# Refining a minibinder against a BAR domain protein

The target is a BAR domain-containing protein from Protostomia. Its site is mostly helical, joining a stretch near the N-terminus to a hydrophobic surface edged with acidic residues.

Target sequence: MVLQTLEFSECIIDSPYFRQKLHGHEKELEKTSKWIKGLIGECKDILSAAKSLSKAQRTFSNTLMKFKFECIGSERTDDEKVIADSMEQFGKLISTIEDARDIMLNQADEQIIRPLETFRKEQIGQAKNGKKVFDKHTAKFCQSLEKYLNLKTKAGDAILQEADAAVEMERIQFCRASMEYVVLLQEVQERKKFEFVETLLTFLYSWLTFFHVGHDVYKDFKPYTTELQQCLQKCRGNFDSTKHETETLMKKMLEVRGTVIGHASTACFC

Starting binder, 68 residues: MIKEVRKIIRILRRAAYKVQLNYLRNEPDFSEEESEFIDIALEFLEAALEILEQIEIDLEEEERREKK

Structure prediction before any mutation:
């Protein structure tokens, strides 16, 4: 939405109506400054959280790559070797994704934080400096008016003409400062329209690039996960079969031992 | 003729200057009602000055023709 325009003709008269509109623009400038400060803070919070997540994922990756099945099983079976290799492959996958995340996080300061800080410091700062210059010329113009009004209307024509010229010179400087300030105020609002959207779009594309890399990394890993899933199913099936056979054998061994003991007891009934 | 018009212009211009000086020095202290009265006063004085300045121009041009 376009803000109501401050017209240069209004600067010439400098009426209560003009000043009311000017104060409205000044209030909006402060709202813009606070909004940018808040946005910078929220962006920094997002980056900090993402860095903490990355640190945790790298720790998990390192733990996976250091884990050894030597403590719980044999490395001599082909299936156990594939499973042991999977821990290293999972760790490498996570590390690769986090390398990509680091690139995105390292670029964020230049892509969103600095442009927002620069806009706040330079554009809003220029408008605030324009206010100081305008206030200085307002005071000078008021002094010129007071000096003129202290002259008596009966003074000589040459004196009155000189006084008329002096006031007009100060009025021109005052109007110029007013117009320059109005330009600065409206420039902030116009630049806000596209510079914020351009900044956010650049940052969005950085996130999209990271997700695209993540997708490609997982896509390349998918055939391995399919093979690993099949290997795990085979291992589980073999385990279940061996467990069943072991339970059956144990029952048979207990029955044979009981039968042998029973037959021996019967034979020894004497 | 022209002299009297110029005299009136100076009187009205001084009045406009008084209104403007008072507003610029005391602007934060004015109520909304007072600001409306000041706004009306400035508009009235400016309009009157524009009319009188045009009359001055017309009289200067008439005086120039009569001397030729």

All structures and outcomes described here are computed predictions, and none comes from an experiment.

The binder's first helix lies along target Phe141, Leu145 and Leu149, while its second meets target Ser15 and Pro16. Each step changes residues in the baseline, the best binder so far. Changes made together share their outcome.

## Around target Pro16 and Phe141

Step 1, Tyr23Phe + Asp39Glu, is predicted to be beneficial. On the first helix, Phe23 keeps the tyrosine's contacts with target Ser15, Pro16 and Arg19. On the second, Glu39 retains a hydrogen bond to target Ser15 and adds one to the backbone of target Tyr17, so its longer reach may help. Both changes enter the baseline.

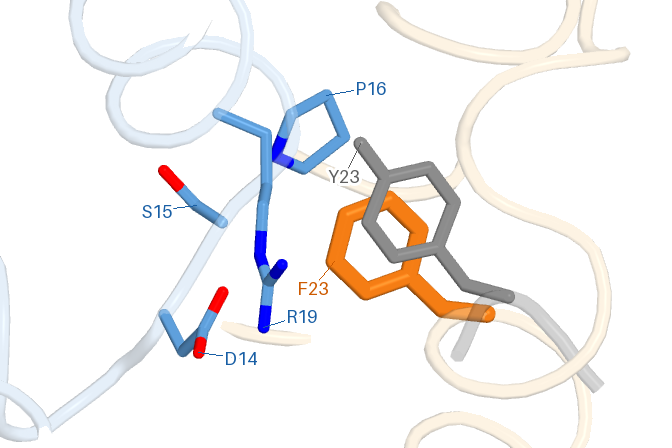
Tyr23Phe near target Ser15, Pro16 and Arg19, with the old side chain gray, the new one orange and target residues blue. In every panel, a dashed line is a polar contact in that particular model; the text goes by what most predictions agree on, which may be fewer bonds.

In step 2, Leu24Phe + Glu39Trp is predicted to be deleterious. Binder Leu24 rests against target Phe141, Cys142 and Phe174, and phenylalanine also reaches Thr138 and Leu145. Binder Trp39, however, forfeits the glutamate's hydrogen bonds, which may outweigh the added surface. The baseline stands.

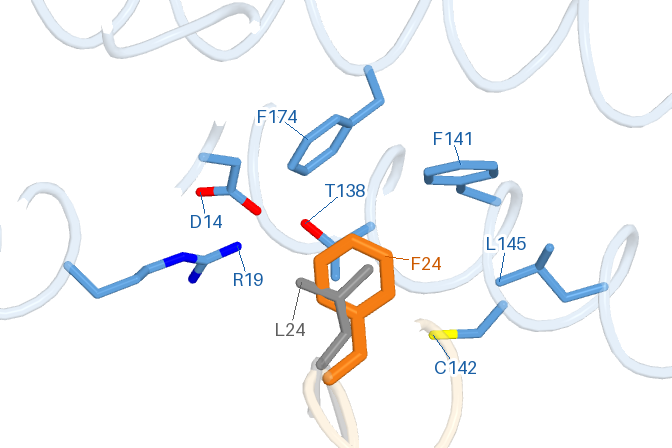
Leu24Phe among target Thr138, Phe141, Cys142, Leu145 and Phe174.

Step 3 tries Tyr17Asn + Leu24Ile, and the predicted effect is deleterious. The small, polar Asn17 misses target Leu149 and Val167, which the tyrosine covers, and Ile24 loses target Phe174. Reduced hydrophobic burial along the first helix is a plausible cause.

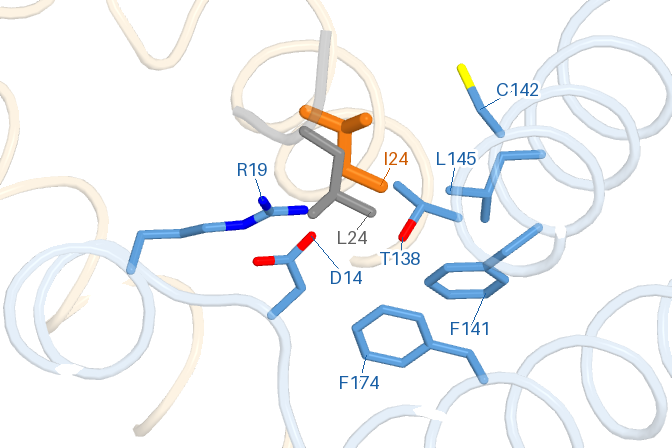
Leu24Ile beside target Phe141, Cys142 and Phe174.

## Along the first helix

For step 4, Lys18Arg + Gln20Lys + Ile38Val, the prediction is neutral. Lys20 gains a salt bridge and a backbone hydrogen bond with target Asp14, while binder positions 18 and 38 keep their partners. Contacts lost by binder Glu39 and Leu42 may offset the gain, and none of the changes is kept.

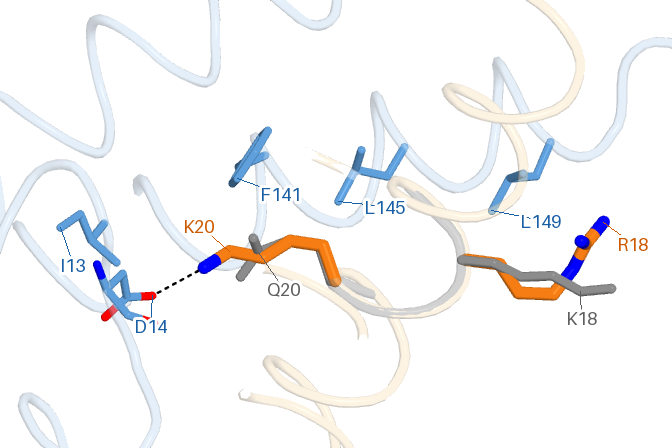
Gln20Lys and Lys18Arg with target Asp14, Phe141, Leu145 and Leu149.

Tyr17Trp + Gln20Glu, step 5, is predicted to be deleterious. Trp17 trades target Leu149 for Phe141 and Arg171. Whereas Gln20 lies against target Phe141 and Leu145, Glu20 only grazes the surface, perhaps repelled by target Asp14. Binder Arg10 and Arg13 also lose their salt bridges.

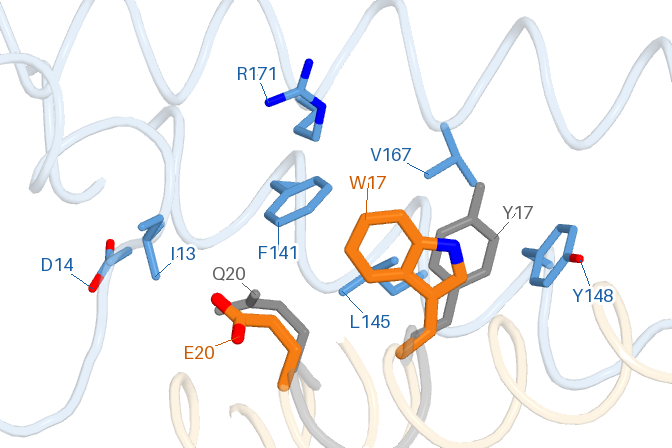
Tyr17Trp and Gln20Glu near target Asp14, Phe141, Tyr148 and Arg171.

Step 6 makes Arg14Lys + Ser35Trp, a pair predicted to be strongly deleterious. Binder Arg14 hydrogen-bonds to the backbone of target Leu149 and Leu151; lysine keeps the charge but loses these bonds. Trp35 still meets target Pro16, but the binder shifts and its Glu39 loses its hydrogen bonds. The missing guanidinium group, the added bulk or both could be responsible.

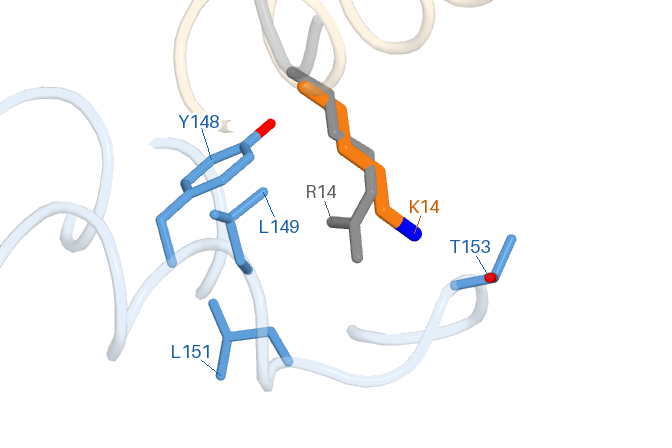
Arg14Lys beside target Tyr148, Leu149, Leu151 and Thr153.

## The connecting loop and its neighbors

Step 7, Lys18Phe + Phe23Gln + Glu27Gln, is predicted to be neutral. In the binder's loop, Glu27 forms a salt bridge with target Arg19 and a hydrogen bond with target His23; glutamine replaces these with a hydrogen bond to Arg19. Gln23 leaves that arginine but bonds to the backbone of target Asp14 and Ser15, and Phe18 stays on target Leu149. Gains and losses seem to cancel, and the baseline is unchanged.

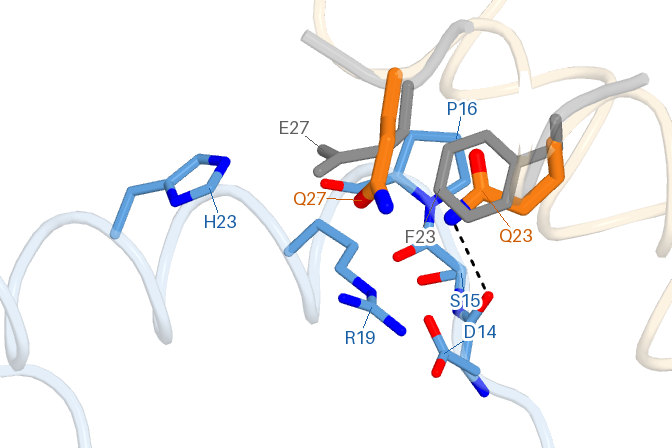
Phe23Gln and Glu27Gln near target Asp14, Ser15, Arg19 and His23.

With Leu24Phe + Glu27Ser in step 8, the prediction is strongly deleterious. Phe24 again spreads onto target Thr138 and Leu145, but the short Ser27 makes no lasting contact, and binder Glu39 loses its hydrogen bonds. Releasing target Arg19 from the loop probably contributes.

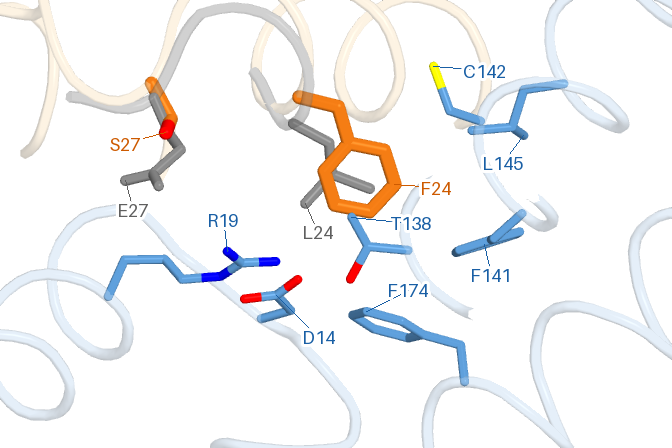
Leu24Phe and Glu27Ser with target Arg19, Thr138, Phe141 and Leu145.

## The edges of the hydrophobic surface

Arg14Tyr + Leu24Val, step 9, is predicted to be deleterious. Tyr14 touches target Leu149 without the arginine's backbone hydrogen bonds. Val24 meets target Asp14 and Cys142 but falls short of Phe141 and Phe174. Either loss could explain the result.

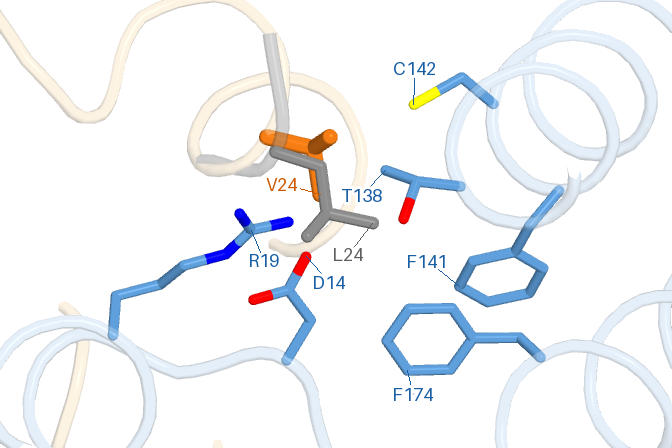
Leu24Val near target Asp14, Phe141, Cys142 and Phe174.

Step 10 pairs Leu24Phe + Glu46Arg, with a deleterious predicted effect. Phe24 makes the same broad contacts as before. On the second helix, Arg46 reaches target Ile13, whereas the glutamate only brushes target Arg171. Meanwhile binder Leu42 leaves target Ile13 and Ser15, and binder Glu39 loses its backbone hydrogen bond. Phe24 has now fared poorly with three different partners, suggesting that the ring fits less well despite touching more, although it is never tested alone.

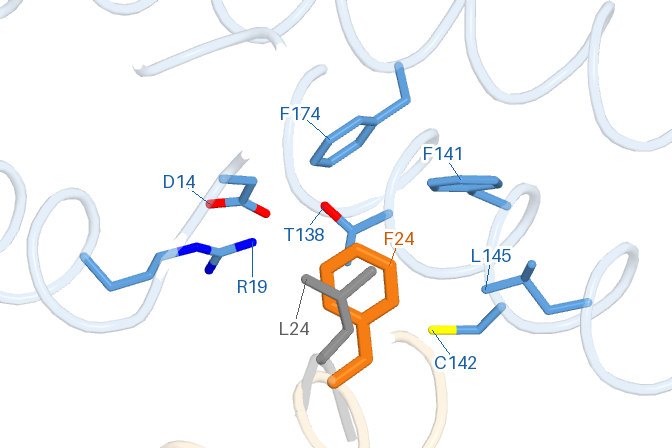
Leu24Phe against target Thr138, Phe141, Cys142, Leu145 and Phe174.

In step 11, Arg10His + Arg14Val + Tyr17Trp is predicted to be deleterious. His10 exchanges a salt bridge with target Asp157 for a hydrogen bond to target Tyr148, and Val14 hardly reaches the target. Trp17 keeps all the tyrosine's partners and adds target Phe141 and Arg171, yet this apparently does not make up for the two missing arginines.

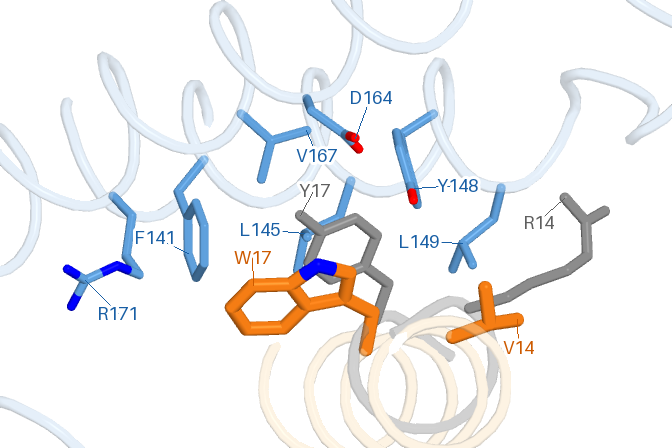
Tyr17Trp and Arg14Val near target Phe141, Tyr148, Leu149 and Arg171.

Step 12, Arg13Ala + Arg25Tyr + Ser35Gly, is predicted to be strongly deleterious. The first two changes remove the first helix's salt bridges to target Asp164 and Glu146, though Tyr25 still hydrogen-bonds to the latter. Gly35 only skims target Pro16, and the binder moves on the site. Lost charge pairing is a likely factor, and glycine may also loosen the second helix.

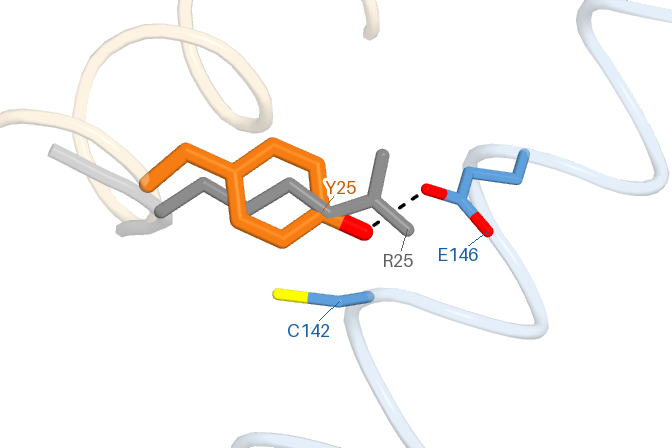
Arg25Tyr beside target Cys142 and Glu146.

## Across both helices

For step 13, Arg14Lys + Phe23Tyr + Glu46Lys, the prediction is deleterious. Tyr23 gains a hydrogen bond to the backbone of target Ser15, and Lys46 merely grazes target Ile12. Lys14 again lacks the backbone bonds to target Leu149 and Leu151. Every replacement of binder Arg14 shares that loss, making it a reasonable suspect.

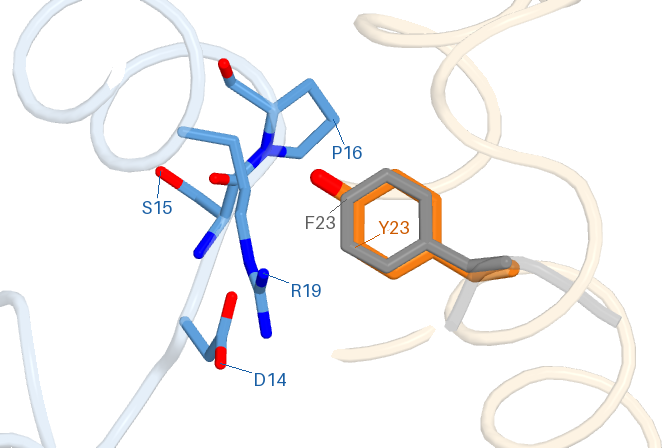
Phe23Tyr near target Ser15, Pro16 and Arg19.

Step 14 combines Gln20Lys + Glu27Met + Glu46His and is predicted to be beneficial. Lys20 keeps its hydrocarbon stem on target Phe141 and Leu145, while its amine pairs with target Asp14 and bonds to the backbone of Ile13 and Asp14. Met27 gives up the glutamate's polar bonds but still lies against target Arg19. His46 settles on target Ile13, as does binder Glu43. Since Lys20 also appears in neutral step 4, the gain may depend on the combination. All three changes enter the baseline.

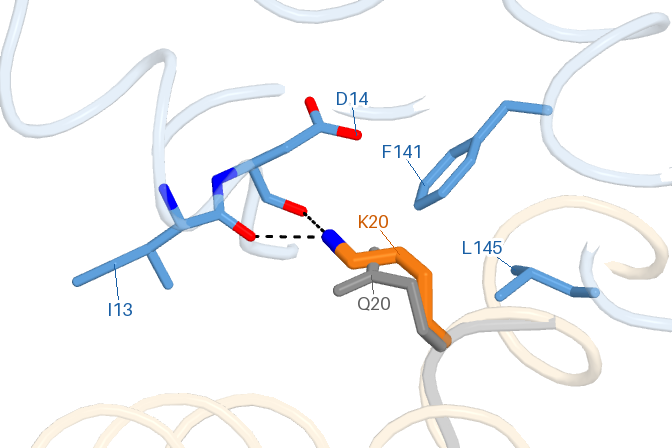
Gln20Lys among target Ile13, Asp14, Phe141 and Leu145.

Leu24Ala + Arg25Phe + Ile38Met, step 15, is predicted to be strongly deleterious. Ala24 loses target Thr138, Phe141 and Cys142, and Phe25 loses the salt bridge to target Glu146 without finding another partner. Met38 still touches target Pro16, but the binder shifts, plausibly because the end of its first helix has lost two adjacent anchors.

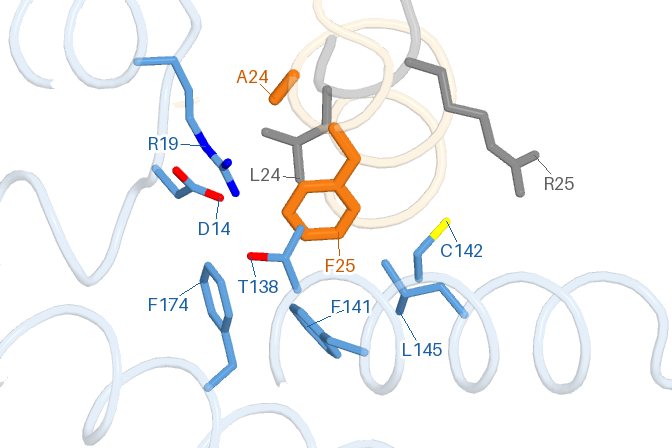
Leu24Ala and Arg25Phe near target Thr138, Phe141 and Cys142, with the old binder laid onto the new pose.

In step 16, Tyr17Met + Lys20Phe + His46Tyr is predicted to be strongly deleterious. Met17 and Tyr46 touch the same target residues as their predecessors. Phe20 reaches target Phe174 but cannot make the lysine's salt bridge or hydrogen bonds, and binder Leu24 loses target Thr138 and Phe141. The lost polar bonds and crowding by the new ring are possible causes. The baseline stays as it is.

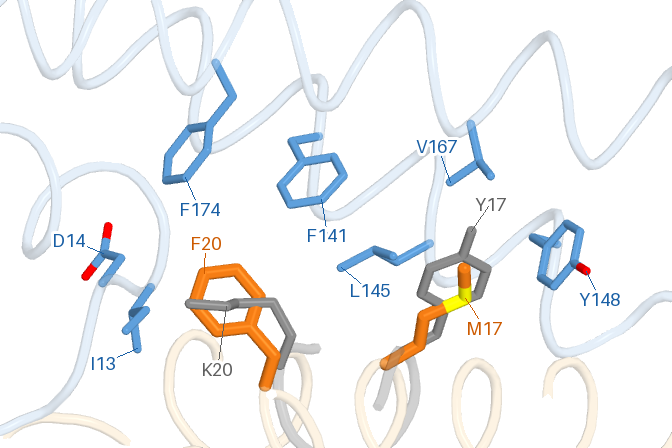
Lys20Phe and Tyr17Met near target Asp14, Phe141, Tyr148 and Phe174.

## The whole interface

The best design is the baseline from step 14, carrying Gln20Lys + Tyr23Phe + Glu27Met + Asp39Glu + Glu46His. Together these changes are predicted to be strongly beneficial relative to the start, and the interface is modelled with confidence.

Final binder: MIKEVRKIIRILRRAAYKVKLNFLRNMPDFSEEESEFIEIALEFLHAALEILEQIEIDLEEEERREKK

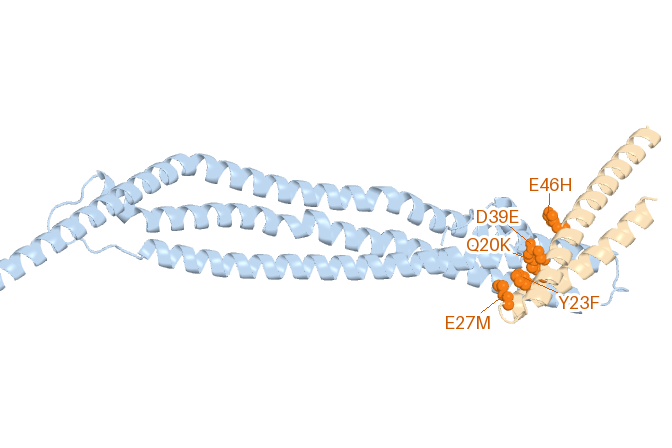
The final complex, with the target pale blue, the binder pale orange and side chains that differ from the start as orange spheres.

The predictions favor a first helix that covers the target's hydrophobic surface, from Phe141 to Leu149, with binder Tyr17, Leu21 and Leu24. Around it they favor positive side chains: binder Arg14 for the backbone at target Leu149, Lys20 for target Asp14, Arg25 for target Glu146, and Arg10 and Arg13 for target Asp164.

Along the target's N-terminal stretch, they favor binder Phe23 over target Pro16, a side chain at position 27 long enough to reach target Arg19, Glu39 bonding to target Ser15 and Tyr17, and His46 against target Ile13.

They disfavor combinations that replace binder Arg14 or Tyr17, enlarge, shrink or rebranch Leu24, remove Arg25, or put glutamate or phenylalanine at position 20, tryptophan or glycine at 35, or tryptophan at 39. Because every step changes several residues, each of these preferences remains an inference.